The target is an Arm DNA-binding domain-containing protein from Dysgonomonadaceae, and the sequence used here may be only one domain of it. Domains of this kind are typically found in tyrosine recombinases, where they help hold the enzyme on DNA. The target chain reads: MKSTYRVLFYIRKTRPNKDGLVTIAIRITIDGESIEFNPKLFVNPLIWNPIGRAEGRTKEAKEINDALDKIRSDLKNHYQEIYERDGFVTPEKLRDAYLGLDIQKLPYC

The binder is a nanobody, a single antibody domain that makes most of its contacts through three loops, CDR1, CDR2 and CDR3. The starting design reads: QVQLVESGGGLVQAGGSLRLSCAASGRTSSIDVMGWFRQAPGKERDIVAAIWIRLPGIYYADSVKGRFTISRDNAKNTVYLQMNSLKPEDTAVYYCNAFWQDDRTGRIYHSWGQGTQVTVSS

Co-folded model of the target and the binder:
């Protein structure tokens, strides 16, 4: 009946860029199954906090937090749409909808 | 558990130099990044510089680029901040911070030092 849904933002420990920043990754977990993808966001780990936000009032922190807020909102909206349409949601289906890879949404013109 | 102890703060005239040290103890092998923040009276704590412990990355805030240098000595579990060409606006309490992430769960951790005062007189 109810499915579980979690989104985690975490730091990939890859080679930092020229400014010492690293990529944030997204892990979507639905009913115990997970998928990960790269939203192409970079962050300084020292300002990253456990609730998934960048600390401080800098332009960098605001831009990151605004992007994360939009990602959370967009994912939640796609989750609800898929659930209402299909009665269940998979991580792959949610990722594809978020990335615009679900061509079955396109009307036949 | 990670403990951080800062040292090297003090009073210096504008144009002068100071070298801060931050020694880490405890479970130091888990630390991914170390760095420095500063907080002036009535202001928020701002990042100054960061260094990756096992990867080749360094960050500087724009306000300190070219004047400050962060470095590490992994054998001593210590990071340093060499502060040159100091200005009165660099006056603040400087805090060391260590960051690590559990890659399996994504849970992140920070440890903070108690801070060391840097005062730059004009």
């Amino acid at each position: 009946m109810k499915s579980t849904y979690r989104v985690l933002f975490y730091i990939r420990k890859t080679r930092p860029n020229k400014d010492g920043l690293v990529t944030i990754a997204i892990r979507i977990t639905i009913d115990g199954e997970s998928i990960e993808f790269n939203p192409k966001l970079f962050v300084n780990p020292l300002i990253w906090n456990p609730i998934g936000r960048a600390e401080g009032r800098t332009k960098e922190a605001k831009e990151i937090n605004d992007a994360l807020d939009k990602i959370r909102s967009d994912l939640k909206n796609h989750y609800q749409e898929i659930y209402e349409r299909d009665g269940f949601v998979t991580p792959e289906k949610l990722r594809d909808a978020y990335l615009g890879l679900d061509i079955q949404k396109l009307p036949y013109c | 558990q990670v403990q951080l102890v800062e040292s090297g703060g003090g009073l210096v005239q504008a144009g002068g130099s100071l070298r801060l040290s931050c020694a880490a103890s405890g479970r130091t092998s888990s630390i991914d990044v170390m760095g420095w923040f500063r907080q002036a009276p009535g202001k928020e704590r701002d990042i100054v510089a960061a260094i990756w412990i096992r990867l080749p990355g360094i960050y500087y805030a724009d306000s300190v680029k070219g004047r400050f240098t962060i470095s590490r000595d992994n054998a001593k579990n210590t990071v340093y901040l060499q502060m040159n060409s100091l200005k009165p606006e660099d006056t603040a309490v400087y805090y060391c911070n260590a960051f690590w992430q559990d890659d399996r769960t994504g849970r992140i951790y920070h440890s903070w030092g108690q801070g060391t005062q840097v005062t730059v007189s004009s």

Residues are numbered sequentially along each chain as shown, not by an antibody scheme. Every structure here is modelled, and wherever this page speaks of better or worse binding it reports a calculation, not a measurement.

The site on the target mixes three kinds of surface. One is greasy: P45, L46 and I47 in a helix, with W48, N49 and P50 in the loop after it. The second is a loop from K13 to L21, which offers a positive charge at K13, a flat patch at P16 and exposed backbone around D19 and G20. The third is a strand edge with L8, Y10 and I11.

In the starting design, the binder's V33, F37, I47 and A50 cover the target's L46, while binder W52 sits among target P16, V22 and P45 and hydrogen-bonds to the backbone of G20. Binder D32 and D103 both form salt bridges with target K13, and binder E44 forms one with target R57. From CDR3, F99 and Q101 reach target I11, I108 lies against W48, N49 and P50, and H110 touches L46 and hydrogen-bonds to the backbone of W48.

The first variant is D32I, in CDR1. It is a poorer predicted binder than the starting design, which remains the working design. D32 lies against target K13 and pairs with its charge. With isoleucine there, the model no longer places the binder reliably, so no new contacts can be read. A likely reason is that an uncharged side chain cannot answer the lysine's positive charge.

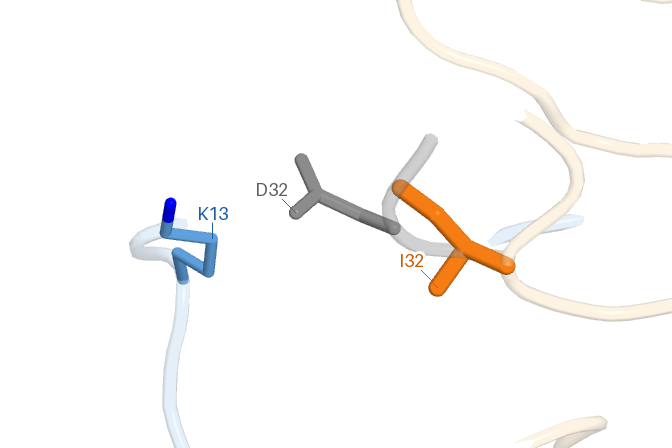
D32I in close-up, with the old side chain in gray, the new one in orange and target K13 in blue. Here and below, any dashes link polar atoms that lie close in one sampled model; the text goes by what most predictions agree on, which may be fewer bonds.

W52I/T105Q pairs a CDR2 substitution with one in CDR3, and is computed to be strongly unfavorable. The working design is unchanged. W52 fills the space between target P16, V22 and P45 and hydrogen-bonds to the backbone of G20, while T105 only grazes L8 and R27. Neither new side chain has a dependable position in the model. Isoleucine is smaller than tryptophan and cannot make a side-chain hydrogen bond, which may matter here, but the two substitutions come together and the loss cannot be assigned to either.

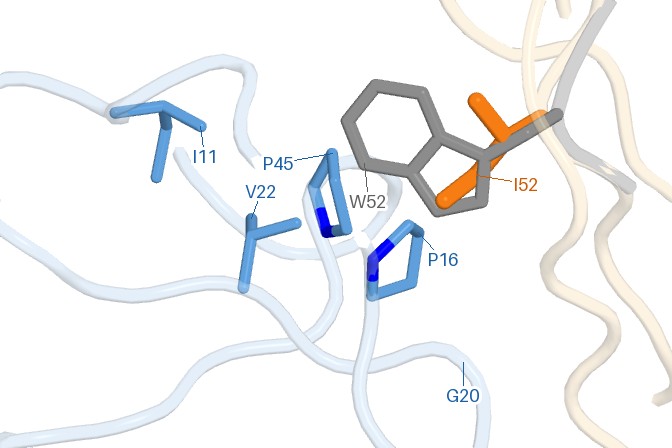
W52I laid onto the earlier design's pose, near target I11, P16, G20, V22 and P45.

D32Y returns to the CDR1 aspartate, and is predicted to destabilize the complex by a large margin; the starting design is kept. Again the salt bridge between D32 and target K13 is what the binder has to lose, and again the variant has no trustworthy placement. Tyrosine is polar and aromatic but carries no negative charge, so the inference from D32I fits here too.

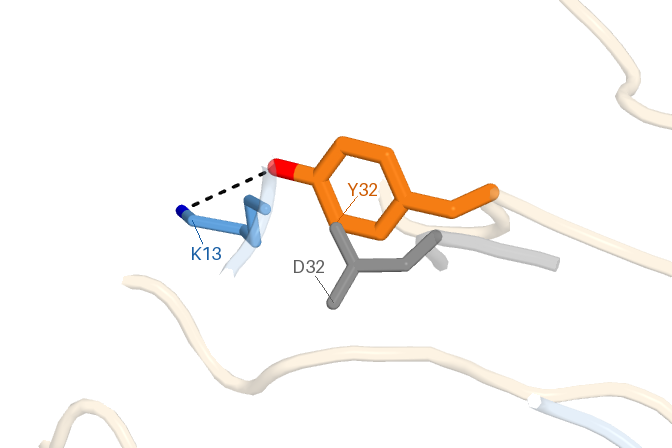
D32Y in close-up, beside target K13.

I108P, in CDR3, is a better predicted binder than the starting design and becomes the working design. I108 rests on target W48, N49 and P50, and P108 rests on the same three residues. Elsewhere, binder D103 no longer lies close along K13, though its salt bridge with that lysine remains. The contacts therefore do not explain the gain. One possibility is that proline, being more rigid, helps hold the loop in shape while still offering a nonpolar surface.

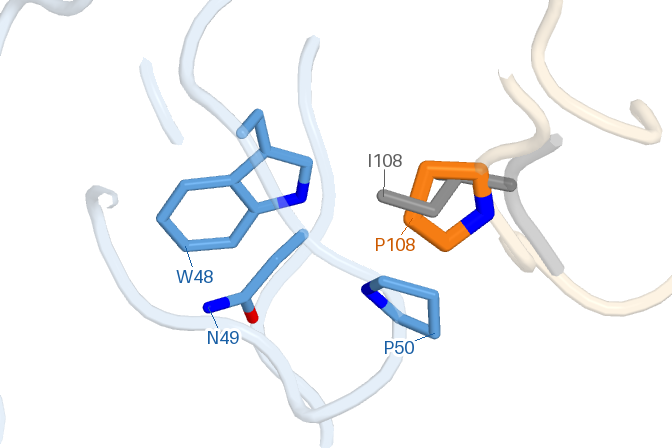
I108P in close-up, with target W48, N49 and P50.

L55Q/Y59N changes two CDR2 positions at once. Together they are computed to be favorable, and both are carried forward into the working design. L55 lies on target P16, and Q55 stays there. Y59 touches target L21; N59 instead hydrogen-bonds to the backbone of D19 and to N44. A small polar side chain may suit this polar stretch of the target better than a large aromatic one, but the pair does not show how much each substitution contributes.

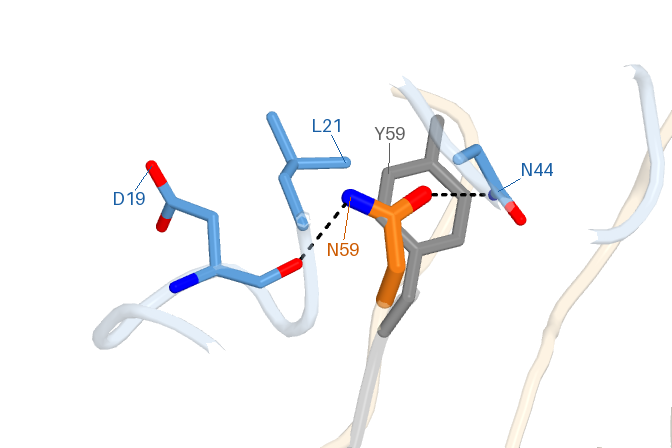
Y59N in close-up, with target D19, L21 and N44.

D32G removes the CDR1 side chain altogether. It is a far poorer predicted binder than the working design, which stays as it is. Glycine has nothing with which to touch or pair with target K13, and the model cannot settle on a placement for the variant. As with isoleucine and tyrosine, the simplest inference is the missing negative charge.

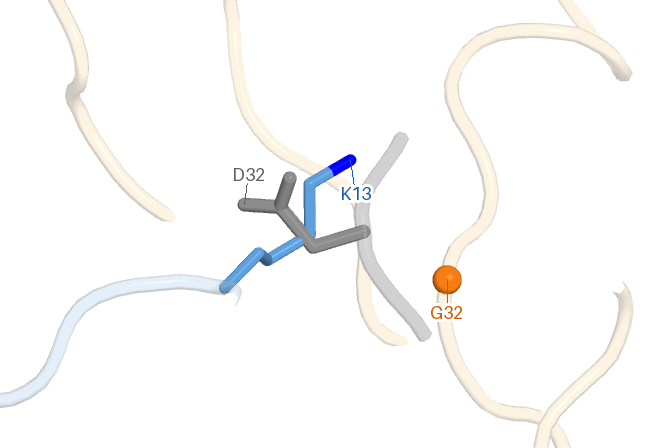
D32G in close-up, beside target K13.

G57D, in CDR2, is predicted to destabilize the complex severely, so it is not carried forward. G57 makes only slight contact with target G20. Once aspartate replaces it, the interface is no longer modelled with confidence. The likely problem is bulk: a glycine this close to the target may leave little room for any side chain.

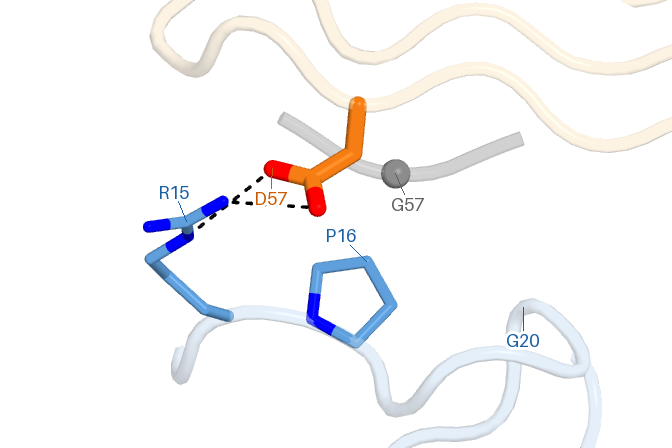
G57D in close-up, with target R15, P16 and G20.

Q101R/D103E alters two CDR3 residues that work side by side, and is computed to be highly unfavorable. The working design does not change. Q101 touches target I11, its side chain hydrogen-bonds to the backbone of I11, and its own backbone hydrogen-bonds to K13. D103 holds a salt bridge with K13. None of this can be read in the variant, whose placement is unreliable. Arginine brings a positive charge near a lysine, a plausible source of repulsion, while glutamate keeps the negative charge but is longer. Which of the two does the harm is not separated.

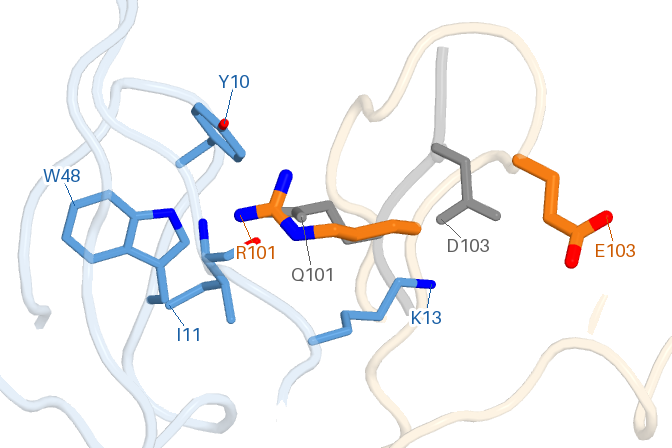
Q101R/D103E laid onto the earlier design's pose, with target Y10, I11, K13 and W48.

P108R, at the CDR3 position that now holds proline, is a much poorer predicted binder, and P108 is retained. Proline rests on target W48, N49 and P50; arginine has only slight contact with I11, W48 and P50. The interface shifts around it. Binder D46 gains a hydrogen bond to the backbone of target R57 and contact with T58, and N59 gains contact with L21, but V33 loses P45 and Q101 loses both its contact and its hydrogen bond at I11. A long charged side chain seems a poor match for this largely nonpolar patch, where isoleucine and proline both settle.

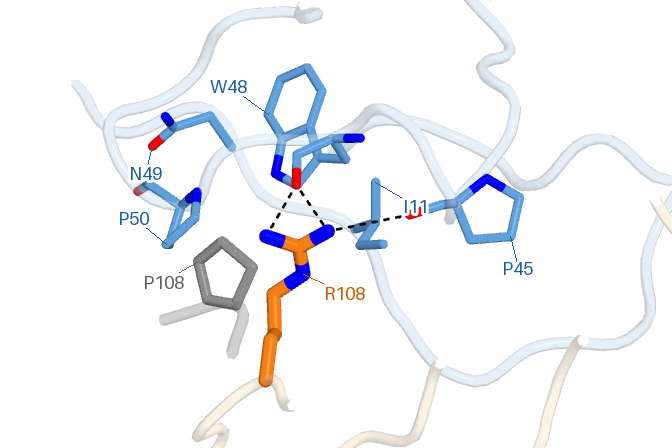
P108R in close-up, with target I11, P45, W48, N49 and P50.

N59T, in CDR2, is a poorer predicted binder than the working design, so asparagine stays. N59 hydrogen-bonds to the backbone of target D19 and to N44. T59 keeps the first bond and loses the second. Threonine is polar but lacks asparagine's amide group, and the missing bond to N44 is a reasonable explanation for the drop.

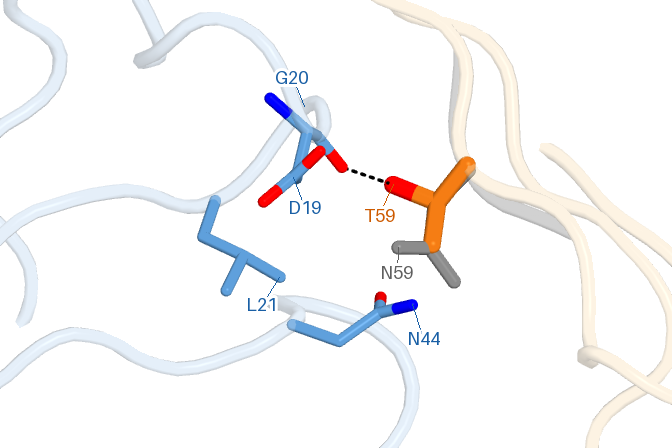
N59T in close-up, with target D19, G20, L21 and N44.

G35K puts a lysine at the end of CDR1, and is predicted to destabilize the complex to a large degree. It is not kept. G35 has only a light touch on target L46, in the greasy part of the site. With lysine in its place the variant has no reliable pose. A long, charged side chain is probably both too big and too polar for this spot.

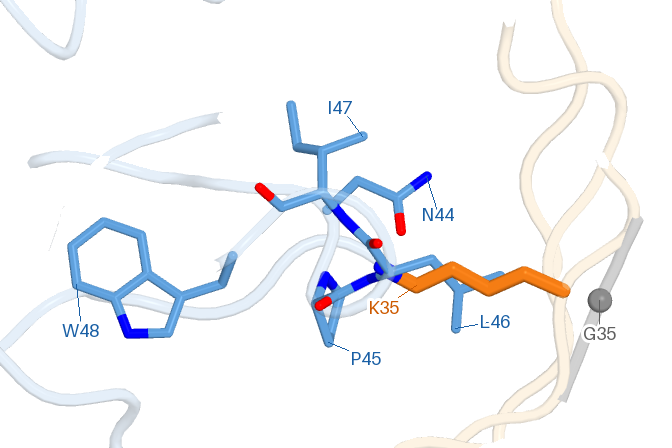
G35K laid onto the earlier design's pose, with target N44, P45, L46, I47 and W48.

G106L, in CDR3, is computed to be favorable and joins the working design. G106 has little more than a glancing contact with target Y10. L106 lies against both L8 and Y10. The likely gain is a nonpolar side chain covering nonpolar surface on the strand that glycine leaves open.

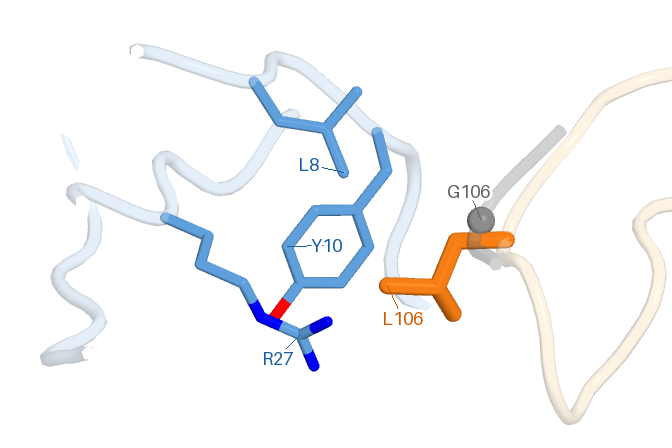
G106L in close-up, with target L8, Y10 and R27.

G57V revisits the CDR2 glycine, and is a poorer predicted binder; the working design keeps G57. Valine does gain contact with target P16, which glycine does not have. In exchange, two neighbors in the binder lose hydrogen bonds: Q55 to the backbone of K13, and N59 to N44. As with aspartate, added bulk at this position is the likely cause, here seeming to disturb the polar contacts beside it.

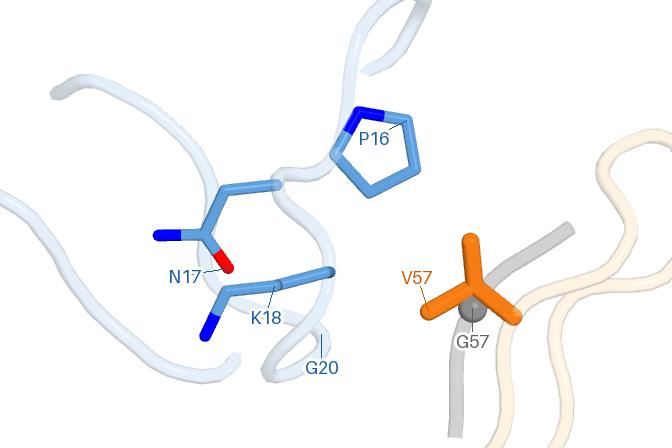
G57V in close-up, with target P16, N17, K18 and G20.

H110W, in CDR3, is predicted to destabilize the complex, and histidine is retained. H110 lies on target L46 and hydrogen-bonds to the backbone of W48. W110 hydrogen-bonds to the backbone of both L46 and W48 and spreads over I47, W48, N49, P50 and E55, while binder N97 gains contact with L46. On contacts alone this looks like an improvement, so the contacts do not explain the result. The larger side chain may carry a cost that they do not show.

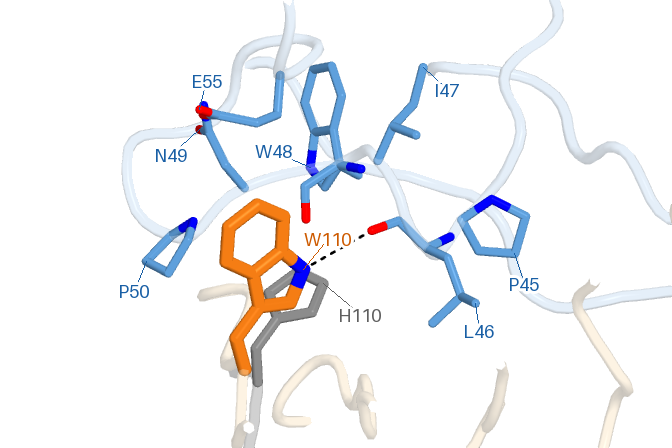
H110W in close-up, with target P45, L46, I47, W48, N49, P50 and E55.

G35P, again in CDR1, is a far poorer predicted binder than the working design, which stands. The glycine's slight contact with target L46 is all there is to lose directly, yet the variant has no dependable placement. Proline is uncharged, so charge cannot be the whole story at this position; lack of room for anything larger than glycine fits both proline and lysine.

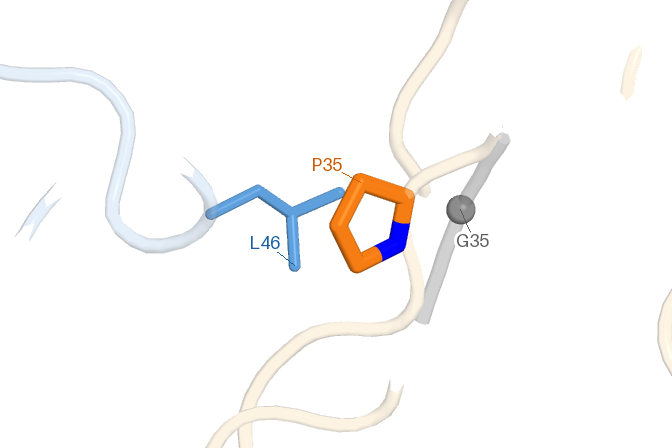
G35P laid onto the earlier design's pose, beside target L46.

D32G/Q55D combines a CDR1 and a CDR2 substitution, and is computed to be strongly unfavorable. Neither is carried forward. D32 forms its salt bridge with target K13; Q55 lies on P16 and, in the current working design, also hydrogen-bonds to the backbone of K13. The variant is not placed with any certainty. D32G alone is already very unfavorable in an earlier background, and the loss of charge opposite K13 probably counts here too, so this pair says little about aspartate at 55.

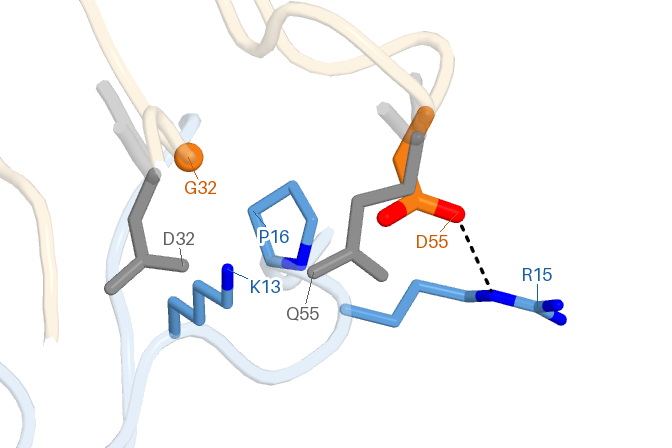
D32G/Q55D in close-up, with target K13, R15 and P16.

Q55G tests the CDR2 position by itself, and is a poorer predicted binder, leaving the working design with glutamine. Q55 touches target P16 and hydrogen-bonds to the backbone of K13. G55 keeps no lasting contact with the target. Glycine has no side chain to do either job, which is the likely reason for the loss.

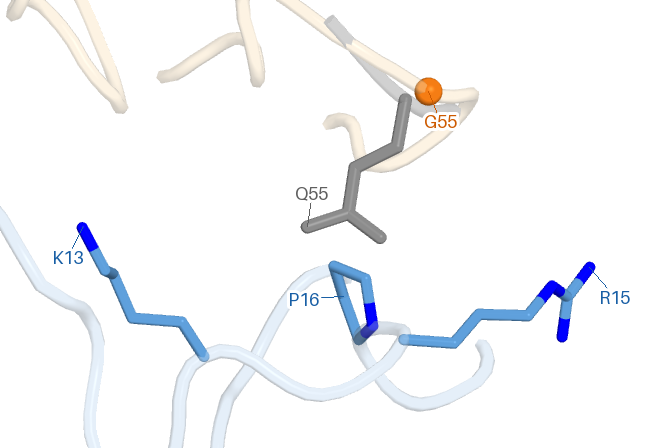
Q55G in close-up, with target K13, R15 and P16.

The best design overall carries L55Q, Y59N, G106L and I108P. It is a far better predicted binder than the starting design, and its interface is modelled with confidence. Its sequence reads: QVQLVESGGGLVQAGGSLRLSCAASGRTSSIDVMGWFRQAPGKERDIVAAIWIRQPGINYADSVKGRFTISRDNAKNTVYLQMNSLKPEDTAVYYCNAFWQDDRTLRPYHSWGQGTQVTVSS

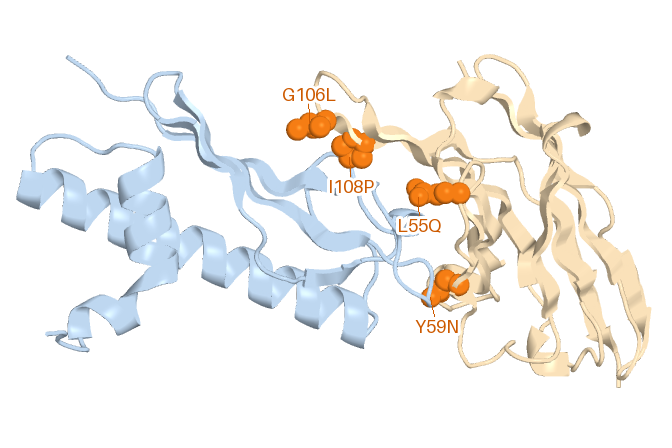
The whole final complex, with the target in pale blue, the binder in pale orange and the side chains that differ from the start as orange spheres.

What the predictions favor against this target is a binder that matches each part of the site with its own chemistry. Opposite target K13 they favor negative charge. Aspartate at 32 is the clearest case, since isoleucine, tyrosine and glycine all do worse there. D103 makes a second salt bridge with the same lysine, but its one replacement comes together with Q101R, so the need for aspartate at 103, and for glutamine at 101, is only suggested.

Along the target's K13 to L21 loop and at N44, the predictions favor compact polar side chains that can hydrogen-bond. Glutamine at 55 is preferred to glycine, and asparagine at 59 to threonine. Their advantage over the original leucine and tyrosine is known only for the pair. W52 appears to anchor this region through its size and its bond to the backbone of G20, though its only test also changes T105.

On the greasy surfaces, nonpolar side chains do well. Leucine at 106 covers L8 and Y10, and proline at 108 sits on W48, N49 and P50, where isoleucine is acceptable and arginine is strongly disfavored. H110 is better left alone: tryptophan makes more contacts there and still scores as a poorer choice, a reminder that more contact is not always a better prediction. V33, F37, I47, A50 and F99 also line this part of the site, and E44 pairs with R57, but none of them is varied here, so their importance is inferred from contacts alone.

The main things to avoid are losing the negative charge at 32, placing a long charged side chain against the W48 to P50 patch, and adding bulk where the binder backbone runs close to the target. Glycine at 35 and 57 is favored over every replacement modelled: lysine and proline at 35, aspartate and valine at 57.